Client: Which surface of the target does the binder cover? The target is a response regulator transcription factor from Diaphorobacter, possibly just one domain of it.

Target sequence: MNKIRVAIADDHPTVLYALTDLVHRDPRFTLVASMKSPTELIRFLRADTPVDIVVTDFTMPDDSLYGDGVRYIKYLIRNFSEKRFVVFSESVNPSLVFSLYDYGAAAVVLKNQELAEMLAALNCVVDGTVYYPPGINREDLRMFSRNLHSISPRELEVLRHFSRGLPLKQIASDLNRSIKTVSTQKRSVMRKLDISTDQLLMEFCMNSNLF

Starting minibinder: MTVAEWFRQNLDKYQDRLYEAKDDKEAMEAVLQEVYDESKEKLGLDAPFEEAMDYFMFLLKDEELN

In silico complex, binder last:
């Protein structure tokens, strides 16, 4: 009778305590480690200590090497592919949630939900089924994946420059395109990603693997 | 600014040398040592060279796939 081994990473002590308590209360699980940063988690995983499920915060600022966000999660999944990663996120941006599933996250749990959603996600991971946050389903993920892959190379160039904080005029100059062309290409990407504001687009770019 | 963001913004500076070194482990390590030294100076990176080098290689592979 082997318990499922869980590791937790979150830089907020209150969240870490709540997740620790959740795991301890469930006889199926044993907590093997808790970490406060991406670096601590990655070093733990490299030490090859047995662990089956990793629950990690999406946002853990000030990690000097790995950072946080989608790139951090992608690093985890690519380098520790045998583990099942449950991502705990404050971001409700559907495009970011879909990206995490596309890269192979076992579940994405939103921090604005009751903690019972984390248990529901863990149940799905144990059962080999897919947990989706409220309001998201398998068809939504399929549609997003199709739209994401429809972004052209020219549109990606615009996003890459936008992610650097450059104004459209500078982007147009850098890419040898008219401002009108760049604006149209930016709006096209925003439509494909279902992103309605520059703020949300910047959030996606900062947390996305596309750049 | 993150290491990944800094690395991407400075890739033009190193990319030719990284490409030339791709089949030579010692040459690659030498270029990545320079990247590491600059990242420590500019960003205050507080990580061992071996961990940083592994991450830089991940970033290069990720850039190639995208």
């Amino acid at each position: 009778m082997n318990k499922i081994r869980v590791a937790i990473a979150d830089d907020h002590p209150t969240v870490l305590y709540a997740l620790t308590d959740l795991v301890h209360r469930d006889p199926r699980f044993t907590l093997v480690a808790s970490m406060k940063s991406p670096t601590e988690l990655i070093r733990f995983l490299r030490a090859d200590t047995p662990v089956d499920i990793v629950v990690t915060d999406f946002t853990m600022p000030d990690d000097s090497l790995y950072g946080d966000g989608v790139r951090y999660i992608k690093y985890l999944i690519r380098n520790f592919s045998e583990k099942r990663f449950v991502v705990f996120s404050e971001s409700v941006n559907p495009s970011l949630v879909f990206s995490l599933y596309d890269y192979g996250a076992a579940a994405v749990v939103l921090k604005n939900q009751e903690l019972a959603e984390m248990l529901a996600a863990l149940n799905c991971v144990v059962d080999g089924t897919v947990y989706y946050p409220p309001g998201i389903n398998r068809e939504d993920l399929r549609m997003f994946s199709r739209n994401l892959h429809s972004i052209s190379p020219r549109e990606l160039e615009v996003l890459r420059h936008f992610s650097r904080g450059l104004p459209l005029k500078q982007i147009a100059s850098d890419l040898n395109r008219s401002i009108k062309t760049v604006s149209t290409q930016k709006r096209s990407v925003m439509r494909k990603l279902d992103i309605s504001t520059d703020q949300l687009l910047m959030e996606f770019c900062m947390n996305s693997n596309l750049f | 600014m993150t290491v990944a963001e800094w690395f991407r913004q400075n890739l033009d500076k190193y990319q030719d040398r990284l490409y030339e070194a791709k089949d030579d482990k010692e040459a690659m390590e030498a270029v990545l040592q320079e990247v590491y030294d600059e990242s420590k100076e500019k960003l205050g990176l507080d990580a061992p060279f071996e961990e940083a080098m592994d991450y830089f290689m991940f970033l290069l592979k990720d850039e190639e796939l995208n």

Consultant: It covers a helical face rich in arginine and lysine, plus neighboring loops, one bearing the target's Ser64, Leu65 and Tyr66. The binder meets it with its first and third helices and a loop. All structures and binding effects here are modeled estimates, untested by experiment. The starting design is our baseline until a variant beats it.

Client: With tryptophan in place of Glu51, in the binder's third helix, does it become less sticky toward the target?

Consultant: Yes, it is predicted to be less sticky. Glu51 forms a salt bridge with the target's Arg43. Tryptophan lies against Arg43 and Arg46 but cannot offset their charge, which probably explains the loss. The binder's Asp62 also loses its bridge to the target's Arg71.

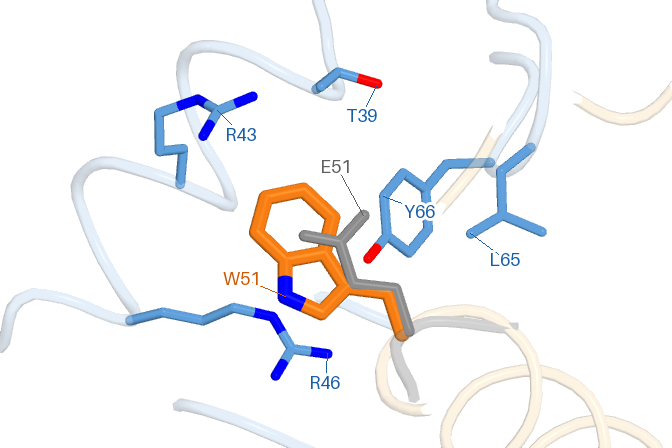
Tryptophan in place of Glu51 near the target's Arg43 and Arg46, with the old side chain gray, the new one orange and target residues blue. Each close-up shows one of several predicted models, with close polar atoms joined by dashes; the discussion ignores those that don't recur across predictions.

Client: Claim: asparagine in place of Leu45 and threonine in place of Ala47, both in the binder's loop, make a better binder. Agree or disagree?

Consultant: Disagree; predicted binding is far worse. Leu45 rests against the target's Ser64 and Leu65, whereas asparagine only grazes Ser64. Threonine keeps alanine's contact with Leu65. Losing nonpolar cover over that leucine is a plausible cause, though the changes are not separated.

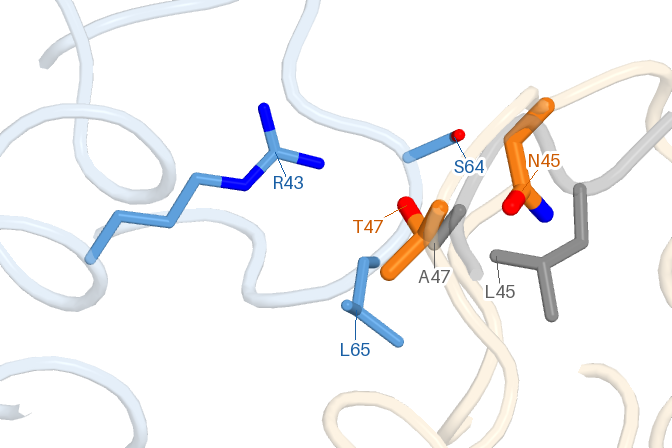
Asparagine in place of Leu45 and threonine in place of Ala47, beside the target's Ser64 and Leu65.

Client: Is the variant with glutamate in place of Asp54, in the third helix, worse than the baseline?

Consultant: No, it is predicted to be about equivalent. Both acids form a salt bridge with the target's Arg46 and a hydrogen bond to its Tyr75. The longer glutamate also leans on Tyr75, without evident benefit. We keep aspartate.

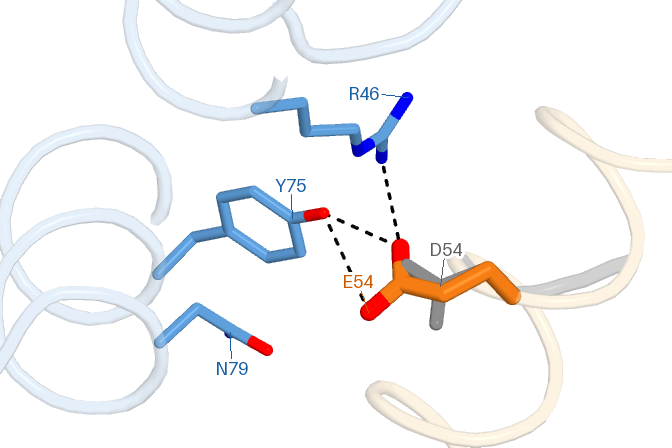
Glutamate in place of Asp54, with the target's Arg46, Tyr75 and Asn79.

Client: Is it correct that glutamate in place of Ala47, with lysine in place of the binder's own Leu65 in the third helix, outperforms the baseline?

Consultant: No, it underperforms by a wide margin in the predictions. Glutamate keeps the contact with the target's Leu65 and hydrogen-bonds to Ser64, but approaches the negative Asp63. Lysine presses against the target's positive Arg78, which leucine only brushes. Repulsion at either site could be responsible.

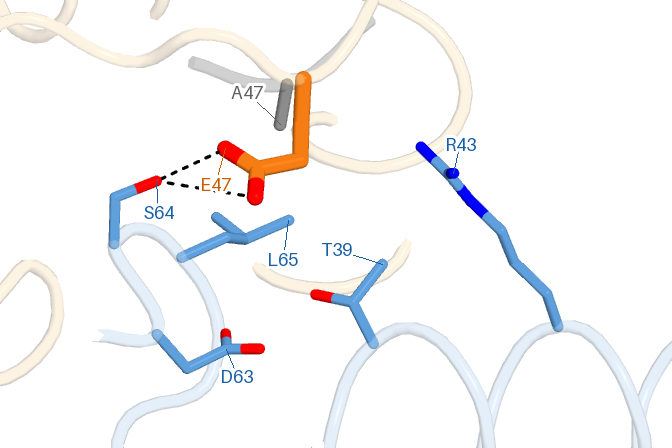
Glutamate in place of Ala47, near the target's Asp63, Ser64 and Leu65.

Client: Does leucine in place of Glu51 make a poorer binder?

Consultant: Yes, a poorer one in the model. Leucine touches the target's Arg46 but gives up the salt bridge to Arg43. Two quite different nonpolar replacements now fall short, suggesting that the charge matters here.

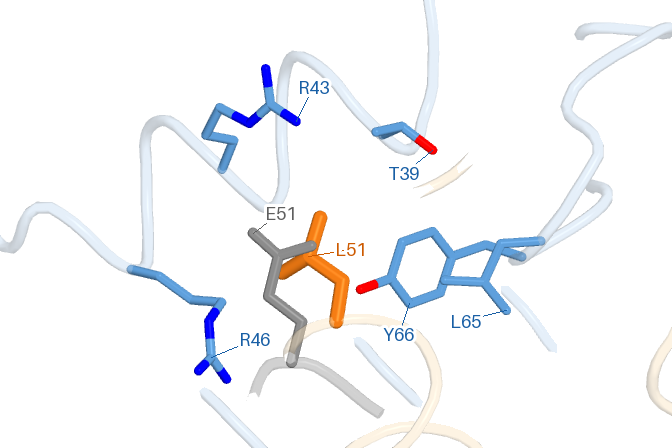
Leucine in place of Glu51, with the target's Arg43, Arg46 and Tyr66.

Client: With serine in place of Asp54 and glycine in place of Asn66, the binder's last residue, is it less sticky?

Consultant: Yes, less sticky by prediction. Serine is short and uncharged, and hardly reaches the target's Arg46 and Tyr75, so the salt bridge and hydrogen bond disappear. Glycine drops only a faint contact with the target's Lys74. I suspect position 54, though the pairing leaves that open.

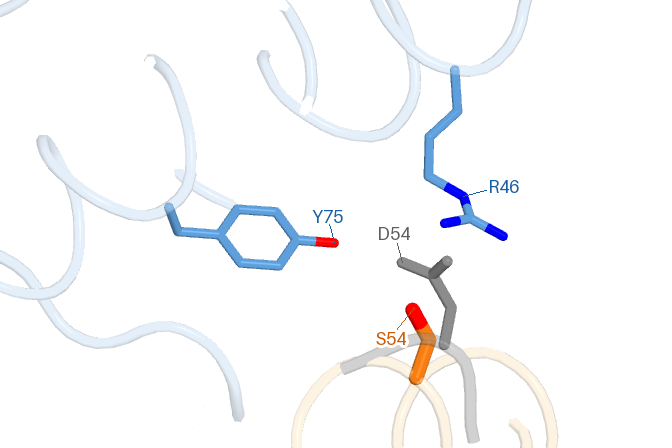
Serine in place of Asp54, facing the target's Arg46 and Tyr75.

Client: Claim: isoleucine in place of Tyr55, in the third helix, improves binding. Do you agree?

Consultant: I disagree; it is expected to bind far worse. The binder's Tyr55 nestles among the target's Leu65, Tyr66 and Tyr75. With isoleucine, the model finds no reliable binding arrangement. A shorter, branched side chain probably cannot fill the space as the aromatic ring does.

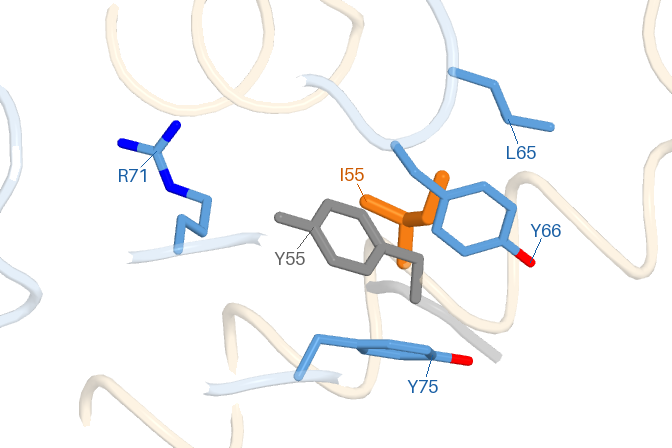
Isoleucine in place of Tyr55, with the target's Leu65, Tyr66 and Tyr75.

Client: Is binding worse with isoleucine in place of Leu45?

Consultant: No, the prediction is about the same. Isoleucine lets go of the target's Ser64 but stays against its Leu65, suggesting that this nonpolar contact matters more. Leucine stays in the baseline.

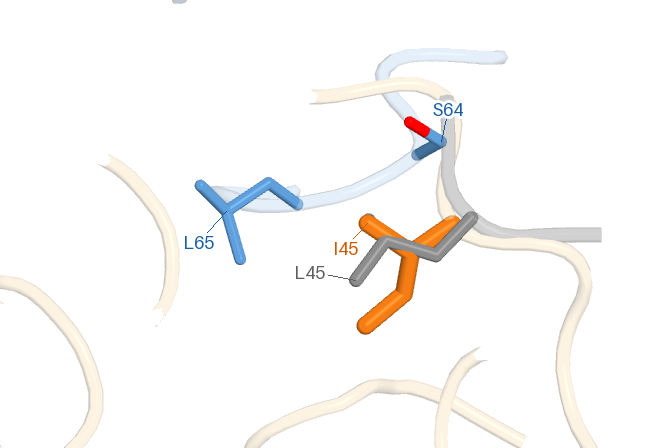
Isoleucine in place of Leu45, beside the target's Ser64 and Leu65.

Client: Would it be correct to say that glutamate in place of Leu45, with arginine in place of the binder's Leu65, beats the baseline?

Consultant: No, it is predicted to underperform. Glutamate hydrogen-bonds to the target's Ser64 and still touches its Leu65, but brings a charge to a greasy contact. Arginine, like the earlier lysine, crowds the target's positive Arg78. Either mismatch could outweigh the new hydrogen bond.

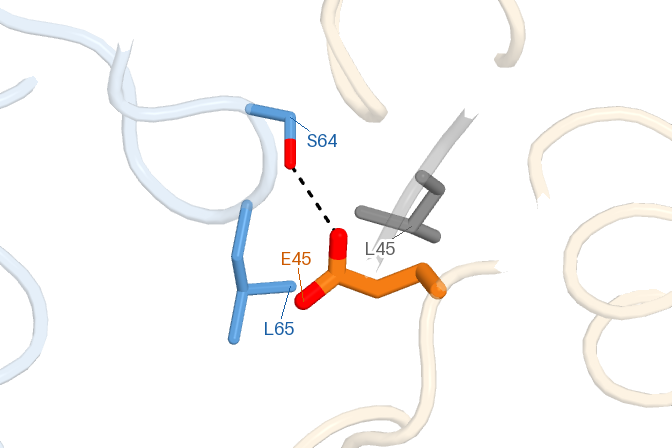
Glutamate in place of Leu45, next to the target's Ser64 and Leu65.

Client: Do tryptophan in place of Tyr14, in the first helix, and glutamate in place of Met53, in the third, give a poorer binder?

Consultant: No, a better one by prediction, and both changes enter the baseline. Neither position touches the target consistently, before or after, so their contacts don't explain it. An effect on the binder's fold or overall charge is conceivable, but neither change can be credited alone.

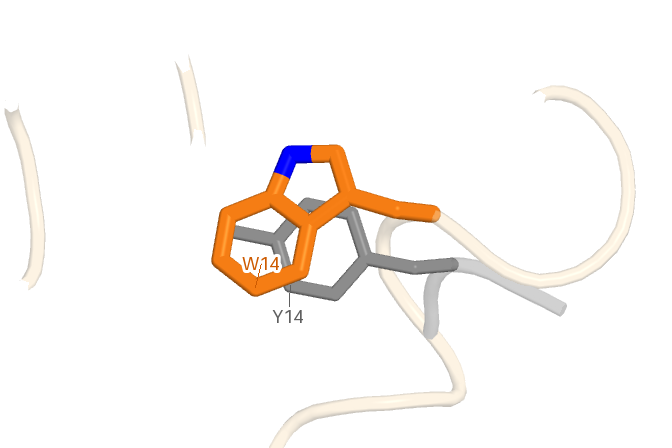
Tryptophan in place of Tyr14, with no target residue close enough to be drawn.

Client: With threonine in place of Asp54 and threonine in place of Asn66, does the binder become less sticky?

Consultant: Yes, the model makes it less sticky. Like serine, threonine at 54 loses the bonds to the target's Arg46 and Tyr75. In this baseline the binder's Asn66 hydrogen-bonds to the target's Asn209, and that goes too. The result fits a need for an acid at 54, without isolating it.

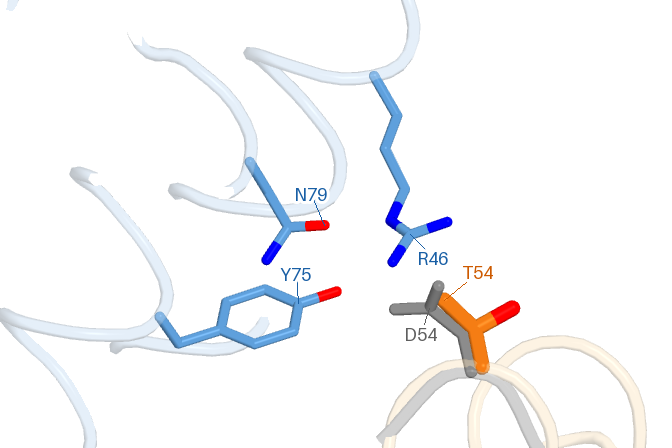
Threonine in place of Asp54, with the target's Arg46, Tyr75 and Asn79.

Client: Claim: phenylalanine in place of Glu63, in the binder's third helix, makes a better binder. Agree or disagree?

Consultant: Agree; it is predicted to bind better and joins the baseline. This time a single change earns the credit. Neither side chain makes lasting contact with the target, so the benefit may be indirect, perhaps through steadying the end of the helix.

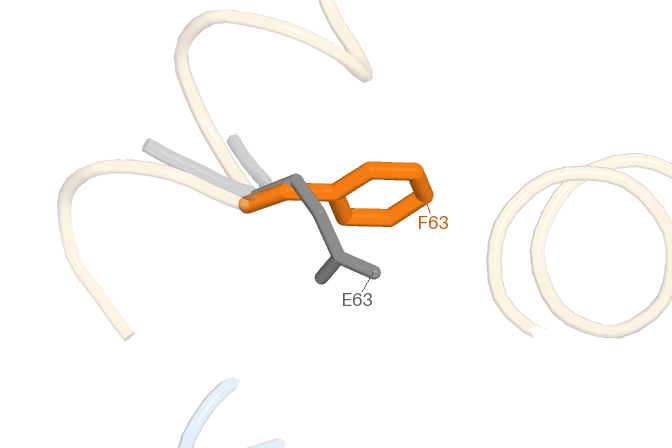
Phenylalanine in place of Glu63, with no target residue near enough to show.

Client: Is the variant with leucine in place of Ala4, in the first helix, and leucine in place of Ala47 worse at binding?

Consultant: Yes, far worse in the predictions. The binder's Ala4 sits against the target's Arg71, and Ala47 against its Leu65. With both enlarged, the model cannot place the binder with confidence. One or both sites may lack room for leucine.

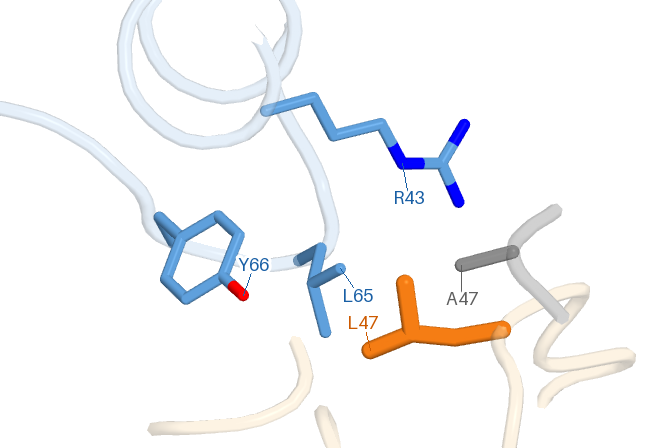
Leucine in place of Ala47, near the target's Arg43, Leu65 and Tyr66.

Client: Is it correct that lysine in place of Ala47, with aspartate in place of Tyr55, outperforms the baseline?

Consultant: No, its predicted binding falls far short, and no dependable bound structure emerges. Both original residues touch the target's Leu65, and both replacements are charged. Losing the ring at 55 might suffice, given the isoleucine result, but lysine may contribute.

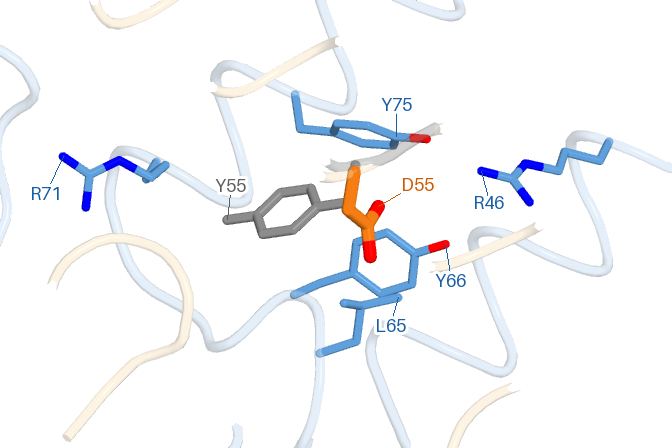
Aspartate in place of Tyr55, with the variant laid onto the earlier design's pose near the target's Leu65, Tyr66 and Tyr75.

Client: Do leucine in place of Val3, in the first helix, and threonine in place of Pro48, in the loop, make a poorer binder?

Consultant: No, a roughly equivalent one in the model. Leucine keeps valine's contact with the target's Leu65 and adds a backbone hydrogen bond with Ser64. Threonine loses proline's light touch on the target's Arg43, and the binder's Asp62 loses its bridge to Arg78. Gains and losses may cancel; the baseline stands.

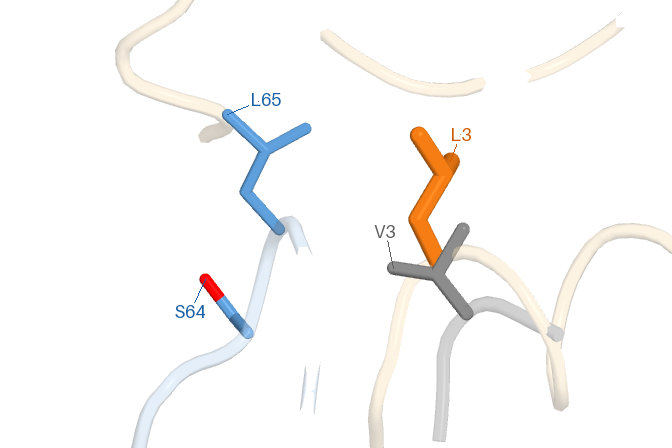
Leucine in place of Val3, beside the target's Ser64 and Leu65.

Client: With lysine in place of Arg8, in the first helix, and glutamate in place of Phe63, is the binder less sticky?

Consultant: Yes, it is expected to be less sticky. Lysine keeps arginine's hydrogen bond to the backbone of the target's Phe211 but no longer lies against that residue. It sits near the target's positive Arg71, whereas arginine sits near Arg160. Glutamate at 63 still makes no stable contact, yet undoes an earlier gain, so lysine may not be to blame.

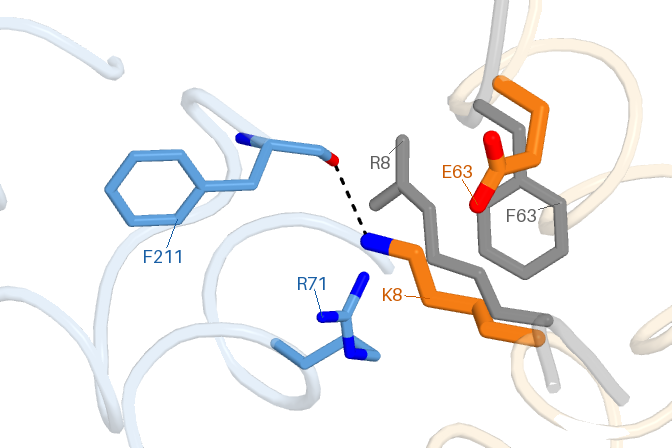
Lysine in place of Arg8 and glutamate in place of Phe63, with the target's Arg71 and Phe211.

Client: Which design comes out best overall?

Consultant: The one carrying Trp14, Glu53 and Phe63. It is predicted to bind far better than the start, with a confidently modeled interface, although none of these residues holds a steady contact with the target.

Its sequence: MTVAEWFRQNLDKWQDRLYEAKDDKEAMEAVLQEVYDESKEKLGLDAPFEEAEDYFMFLLKDFELN

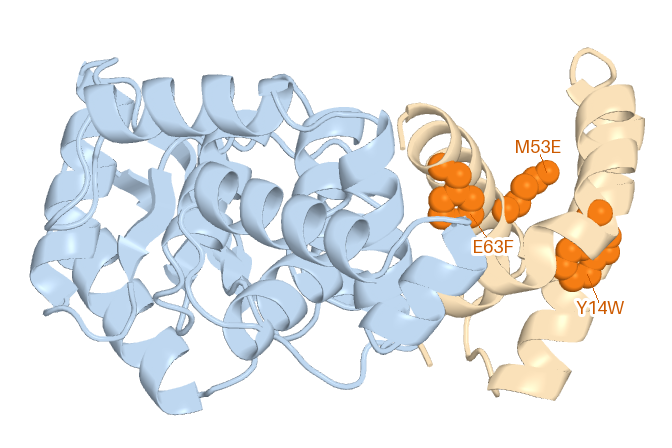
The final complex, with the target pale blue, the binder pale orange and side chains that differ from the start as orange spheres.

Client: What does this target want from a binder?

Consultant: The predictions favor nonpolar cover around the target's Leu65: the binder's aromatic Tyr55, leucine or isoleucine at 45, and valine or leucine at 3. Alanine looks safest at 47 and 4, although their replacements always come paired with other changes.

Along the positive face, they favor acids: glutamate at 51 for the target's Arg43, and aspartate or glutamate at 54 for Arg46 and Tyr75. The binder's Phe58 lies against the target's Arg71, Lys74, Tyr75 and Arg78, and its Asp62 pairs with the basic residues among them, but neither position is varied here.

Keep Trp14, Glu53 and Phe63 for their apparently indirect benefit. The predictions argue against removing the ring at 55 or the acid at 51 and, more tentatively, against neutralizing 54, making 45 polar, enlarging 47 or placing a positive charge beside the target's Arg78.